The target is an ANTAR domain-containing protein.

Target sequence: MDDRVTELGNLRSDNTHLHETMRSGAVVDHAIAVVVALGQLAPEQAEHILQELARHTGIKLRHVAQLLIEWTRTGRLCADLRTELDRQLAGHTKSPQVGV

Starting nanobody, numbered sequentially along the chain: EVQLVESGGGLVQPGGSLRLSCAASGRTSSIAAMAWYRQAPGKGRELVAGITSGGSTNYADSVKGRFTISRDNAKNTLYLQMNSLRPEDTAVYYCAAAFYYKSLEDLYDEDLWDYWGQGTLVTVSS

Folding the sequences together gives this model.
């Protein structure tokens, strides 16, 4: 069997997986930038908010990211995400309250 | 948040018919797609049929011509009409909903779905 045919098959499979990983990561990075801008936050804080949006709504992280990105273009964001986003941003833009 | 509750499963003879319902409640107006999946004993979960908010449908080859997916937006209910049932259709049937998809082929991706119901058992036995 031609080693070139086997190598091409391996490269095609690896390339497809790499593209899917890079595309998903780029979408999440873009959404982090959106949250950074909205809340005037450090990227680490924005990433945490994005993860909390996914956790609290039950919507997958990549879908939350896509919806936020589309929101910047369309002005439409589902009520579940909008309510949670506003809550998270309010929590991060205030000094922590010292409780009892 | 969305809750999905399936009903309509049961025991039916081969060649019979059954209609499954999935009642959706909560914030359902933003659902982009819904689907029926099924899981036979000892097998993975597979797409049966899906429907988008725009009305486009996708069917697994094994059910094409026998099953019909539909959605009643006024009742927030997803239906699966199952005709000409076979023993191979025996499975737990799950309702699923997603808030985002790019293309109709995405409906085959089990990781697409944000919410799942608890399932309803369909048994086709002589």
């Amino acid at each position: 069997m031609d080693d070139r045919v086997t190598e091409l098959g391996n490269l095609r499979s690896d390339n497809t997986h790499l593209h899917e990983t890079m595309r998903s990561g780029a979408v999440v990075d873009h959404a982090i930038a959106v949250v950074v801008a909205l809340g005037q936050l450090a990227p680490e804080q924005a990433e945490h908010i994005l993860q909390e949006l996914a956790r609290h709504t039950g919507i997958k992280l990549r879908h939350v990211a896509q919806l936020l990105i589309e929101w910047t273009r369309t002005g439409r964001l589902c009520a579940d995400l909008r309510t949670e986003l506003d809550r998270q941003l309010a929590g991060h833009t205030k000094s922590p309250q010292v409780g009892v | 948040e969305v809750q999905l509750v399936e009903s309509g499963g049961g025991l039916v003879q081969p060649g019979g018919s059954l209609r499954l319902s999935c009642a959706a409640s909560g914030r359902t107006s933003s659902i982009a797609a819904m689907a029926w999946y099924r899981q036979a004993p000892g097998k993975g979960r597979e797409l049966v049929a899906g429907i988008t908010s725009g009305g486009s449908t996708n069917y697994a080859d094994s059910v094409k011509g026998r099953f019909t997916i539909s959605r009643d937006n006024a009742k927030n209910t997803l239906y699966l009409q199952m005709n000409s049932l076979r023993p191979e259709d025996t499975a737990v049937y799950y309702c699923a909903a997603a808030f985002y998809y790019k293309s109709l082929e995405d409906l085959y991706d089990e990781d697409l779905w944000d919410y799942w119901g608890q399932g309803t058992l369909v048994t086709v036995s002589s």

All structures and binding outcomes here are computed predictions, and none comes from an experiment.

## Candidate 1: Y100M

In the starting binder, our first baseline, Y100 of CDR3 lies against target residues H63, Q66, L67 and E70 and hydrogen bonds to E70. Once Y100M is made, the predicted interaction with the target is severely undermined.

The mutant has no reliably modelled binding pose. Methionine is hydrophobic but flexible, and it probably cannot replace the broad, rigid face of an aromatic ring. Y100 stays.

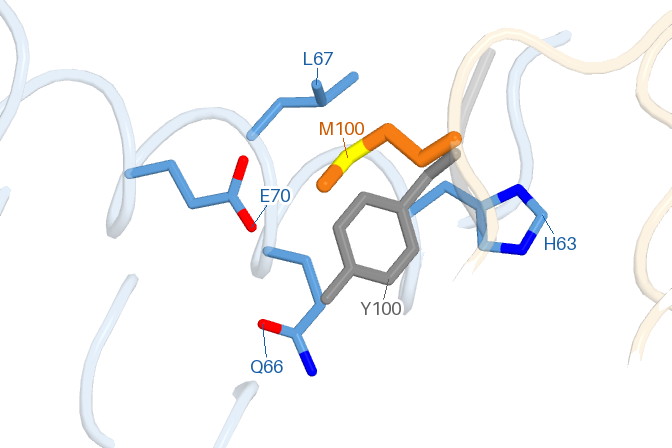
Y100M laid onto the baseline pose, with the old side chain in gray, the new one in orange and target residues H63, Q66, L67 and E70 in blue. In every panel, a dashed line is a polar contact in that particular model; only those that persist from model to model count as bonds in the text.

## Candidate 2: W113Y

W113Y shrinks an aromatic CDR3 residue that only grazes the target's K60. The prediction classifies this mutant as strongly affinity-reducing.

No dependable pose emerges, which so slight a contact does not explain. The tryptophan may support the shape of CDR3 from within the binder, and it is retained.

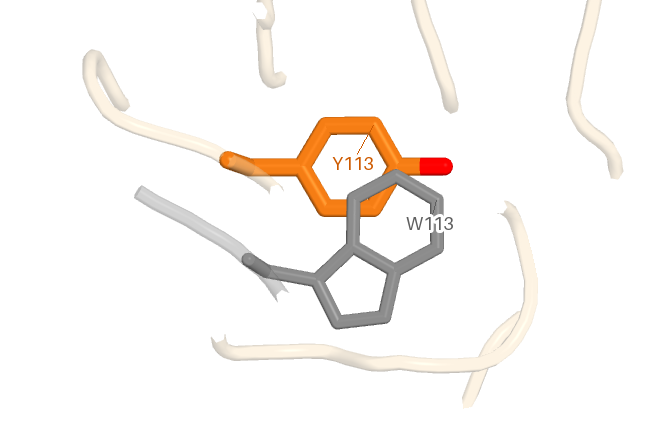
W113Y, with no target residue near enough to be drawn.

## Candidate 3: S30G

Binder residue S30, in CDR1, brushes the target's C78. For S30G, the computed consequence is that binding improves.

G30 still only brushes C78. Elsewhere, the binder's Y115 gains packing against target G58, while its R27 loses a salt bridge to target D80. Glycine allows backbone angles that other residues disfavor, so it may let the loop settle more comfortably. S30G joins the baseline.

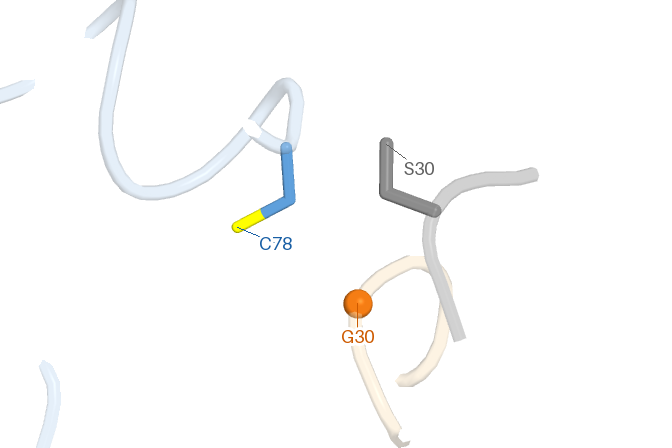
S30G beside target residue C78.

## Candidate 4: T28N+K102E

The binder is changed by T28N+K102E, in CDR1 and CDR3 respectively, where neither old residue holds a steady target contact. What follows for predicted binding is enhancement.

N28 lightly touches target D80, and E102 forms a salt bridge with target R23 and a hydrogen bond to target Q66. The binder's Y100 loses its hydrogen bond to target E70. In the starting model K102 sits near the positive R23, so reversing its charge plausibly turns repulsion into attraction. Neither mutation is tested alone, however, so the credit cannot be divided. Both are carried forward.

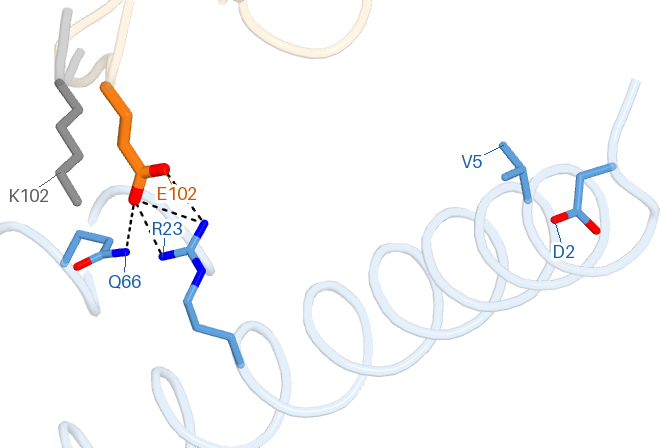
K102E with target residues D2, V5, R23 and Q66.

## Candidate 5: D109N+D111E

This pair alters CDR3, where D109 grazes target R62 and D111 makes backbone hydrogen bonds to target K60 and R62. With D109N+D111E in place, the modelled interaction is greatly weakened.

E111 keeps the backbone bonds, but N109 has no lasting contact, and the binder's E102 loses its salt bridge to target R23. Removing a negative charge near R62 could be costly, as could lengthening the side chain at 111. The baseline is unchanged.

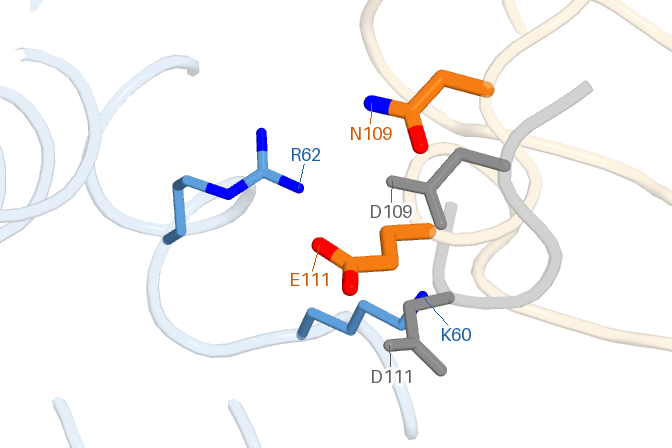
D109N+D111E with target residues K60 and R62.

## Candidate 6: Y115F

Y115F removes the hydroxyl from a CDR3 tyrosine that hydrogen bonds to the backbone of target T57 and rests on target G58. This mutant is classed as affinity-enhancing in the prediction.

F115 gives up the hydrogen bond and packs against both G58 and I59 of the target. A hydroxyl must shed water to enter an interface, and its new bond does not always repay that cost, so a nonpolar ring may suit this patch better. Y115F enters the baseline.

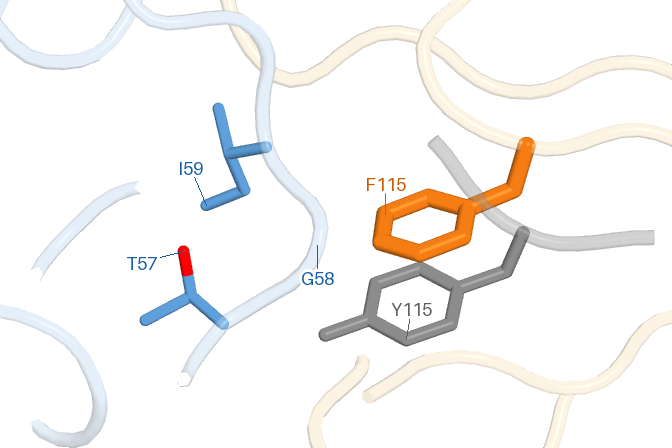
Y115F with target residues T57, G58 and I59.

## Candidate 7: Y100N

The binder's Y100 now lies against target H63, Q66 and L67. The predicted consequence of Y100N is that binding worsens sharply.

The mutant cannot be placed on the target with confidence. Asparagine can form hydrogen bonds, but it is probably too short and polar to cover this helical surface. The baseline keeps its tyrosine.

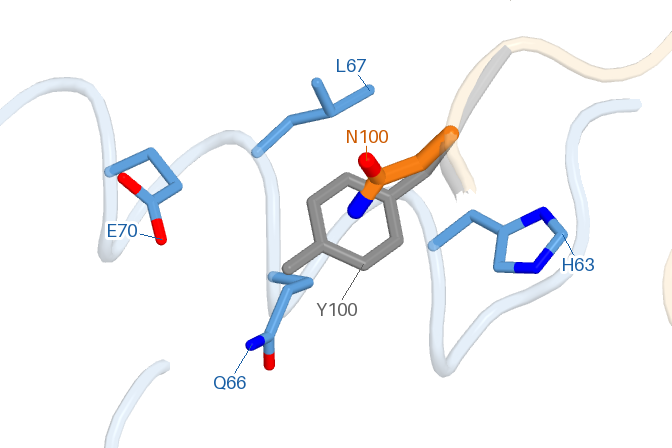
Y100N laid onto the baseline pose, with target residues H63, Q66, L67 and E70.

## Candidate 8: D111I

The binder is changed by D111I, at a CDR3 residue that makes a backbone hydrogen bond to target R62. What follows is a large impairment of computed binding.

No trustworthy pose results. A backbone bond might seem to leave the side chain free to vary, but branched, hydrophobic isoleucine may distort the loop. It also removes a negative charge near the target's positive K60 and R62. D111 stays.

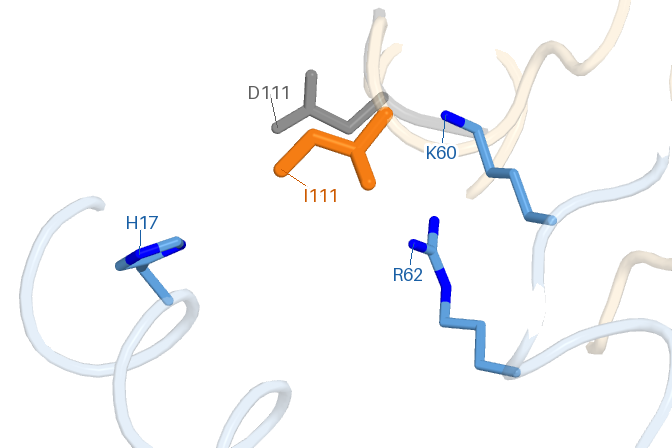
D111I laid onto the baseline pose, with target residues H17, K60 and R62.

## Candidate 9: Y100H

Y100H puts a smaller, more polar ring where the binder's tyrosine covers target H63, Q66 and L67. Once it is made, the predicted interaction is undermined.

H100 contacts the same residues and adds hydrogen bonds to target Q66 and E70, so extra bonds do not guarantee a better design. The loss is milder than with methionine or asparagine, suggesting that a ring helps and that tyrosine's larger one fits better. The mutation is dropped.

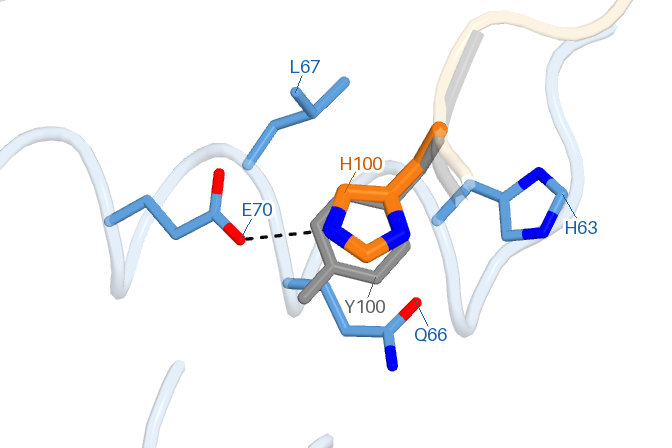
Y100H with target residues H63, Q66, L67 and E70.

## Candidate 10: E102D+D111W

In the baseline's CDR3, E102 hydrogen bonds to target Q66, and D111 has its backbone bond to target R62. The mutant is E102D+D111W, and its computed classification is strongly affinity-reducing.

The shorter D102 scarcely reaches Q66. W111 keeps the backbone bond and leans on target H17, while the binder's E1 gains a backbone-to-backbone hydrogen bond with target T57. Lost reach at 102, or added bulk and lost charge at 111, may outweigh these gains. Neither mutation is kept.

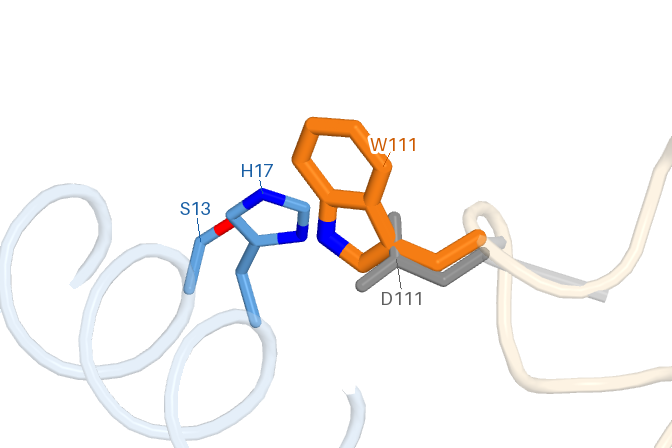
D111W with target residues S13 and H17, the baseline binder laid onto the new pose.

## Candidate 11: D114S

D114, in CDR3, nestles against target I59 and H63 and hydrogen bonds to H63 and the backbone of target K60. With D114S, binding is predicted to become far worse.

The modelled pose is no longer reliable. Serine is shorter and uncharged, and its hydroxyl probably cannot bridge the partners that the carboxylate holds together. D114 remains.

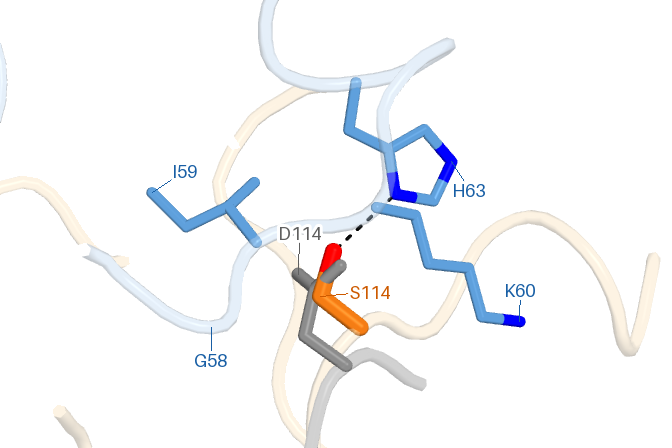
D114S with target residues G58, I59, K60 and H63.

## Candidate 12: F115L

The binder is changed by F115L, replacing the ring that rests on target G58 and I59. The expected effect on binding is impairment.

L115 makes only a glancing contact with G58 and no longer packs against I59. Hydrophobicity alone seems insufficient, perhaps because branched leucine cannot lie along this loop as a flat ring does. F115 is retained.

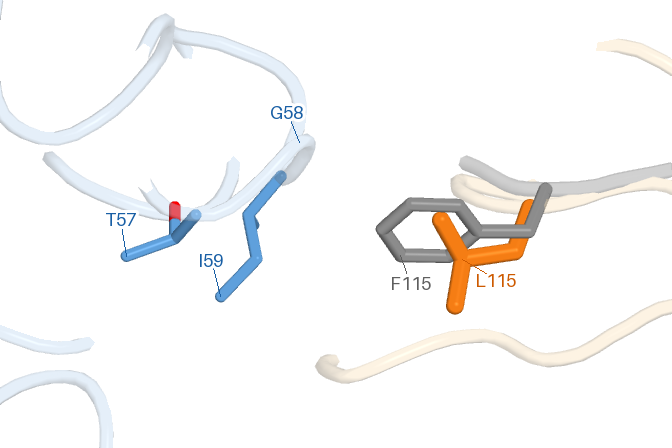
F115L with target residues T57, G58 and I59.

## Candidate 13: Y100S

Y100S leaves only a small polar side chain where the binder's ring meets target H63, Q66 and L67. Once this mutation is made, the computed interaction is badly undermined.

The pose shifts. S100 touches H63 and Q66 and hydrogen bonds to Q66, but contact with L67 is gone. A polar bond again appears to be a poor substitute for broad aromatic packing, and the baseline stands.

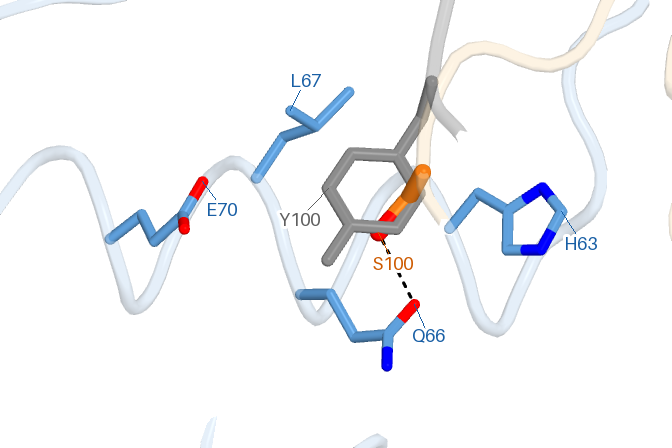
Y100S with target residues H63, Q66, L67 and E70.

## Candidate 14: F115H

F115H keeps a flat ring at the binder position that covers target G58 and I59, but makes it smaller and polar. The mutant is classified as affinity-reducing by the prediction.

H115 still rests on G58 but loses I59. Of the residues tried here, only phenylalanine packs against that hydrophobic side chain, which may explain its advantage. It stays in the baseline.

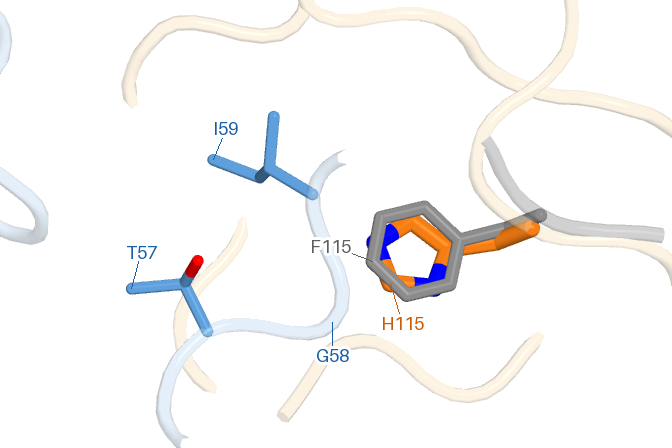
F115H with target residues T57, G58 and I59.

## Candidate 15: F99Y+L112I

In CDR3, F99 sits against target I59, while L112 skims target K60, R62 and H63. For F99Y+L112I, the modelled consequence is that binding worsens greatly.

Y99 keeps I59, adds packing against target C78 and D80, and hydrogen bonds to D80. I112 still skims K60 and H63. These contacts do not account for so large a loss. Burying a hydroxyl or moving a branch closer to the backbone could be responsible, but the pair leaves this unresolved. Both mutations are discarded.

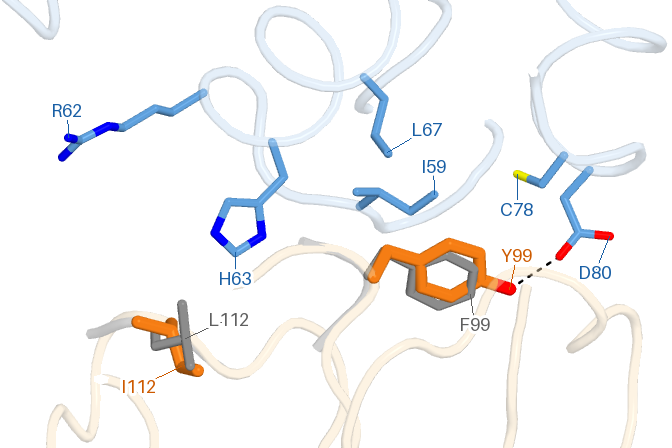
F99Y+L112I with target residues I59, R62, H63, L67, C78 and D80.

## Candidate 16: D111F+D114W

The binder is changed by D111F+D114W. D111 makes a backbone bond to target R62, and D114 engages target I59, H63 and the K60 backbone. What follows for predicted binding is severe impairment.

No convincing pose is found. Bulky, uncharged rings probably suit this polar, positively charged stretch poorly. That reading agrees with D111I and D114S, although the share of each mutation here is unknown. Both aspartates stay.

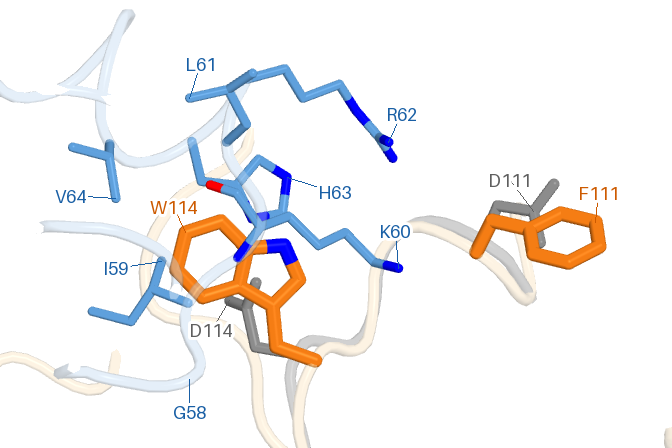
D111F+D114W laid onto the baseline pose, with target residues G58 through V64.

## Candidate 17: N28H

Binder residue N28, in CDR1, is in marginal contact with target D80. Once N28H is made, the predicted interaction is preserved at about the baseline's level.

H28 touches D80 just as lightly, suggesting a peripheral position with some freedom to vary. With no clear gain, N28 is kept.

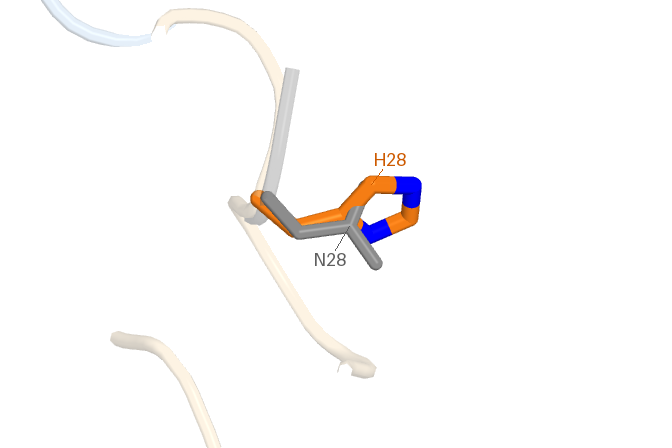
N28H, with no target residue close enough to be shown.

## The resulting design and what the predictions favor

The best design carries T28N+S30G+K102E+Y115F. It is predicted to bind far better than the starting nanobody, and its interface is modelled with confidence.

Final sequence: EVQLVESGGGLVQPGGSLRLSCAASGRNSGIAAMAWYRQAPGKGRELVAGITSGGSTNYADSVKGRFTISRDNAKNTLYLQMNSLRPEDTAVYYCAAAFYYESLEDLYDEDLWDFWGQGTLVTVSS

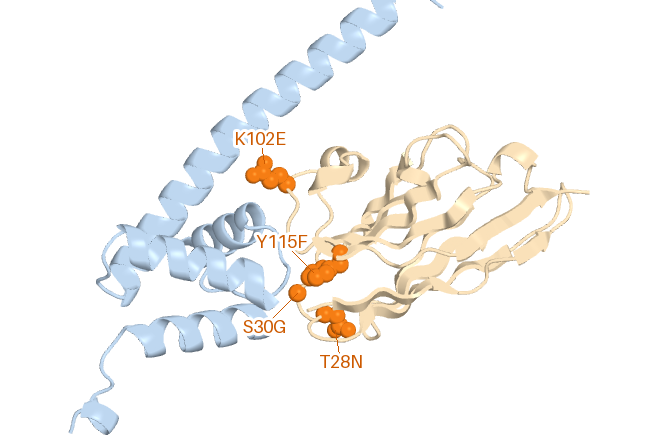
The whole final complex, with the target in pale blue, the binder in pale orange and the side chains that differ from the start as orange spheres.

The predictions favor an interface carried by CDR3, spanning the target's G58–K60 loop and the helix that follows it. They call for a large aromatic ring at binder position 100, where tyrosine is the best of those tried against target H63, Q66 and L67. At binder position 115 they prefer a flat, nonpolar ring over target G58 and I59, with the binder's F99 also resting on I59.

Acidic side chains are favored around these rings. The binder's D114 links target H63 to the K60 backbone, and its D111 sits by target K60 and R62. Glutamate at binder position 102 reaches target Q66, although its benefit is seen only together with T28N. In CDR1, R27 rests on target D80, glycine is preferred to serine at 30, and position 28 accepts asparagine or histidine.

The predictions argue against shrinking the binder's rings at 100, 113 and 115, replacing its aspartates at 111 and 114, or making the seemingly conservative pairs D109N+D111E and F99Y+L112I. Above all, they favor keeping broad aromatic packing over trading it for extra hydrogen bonds.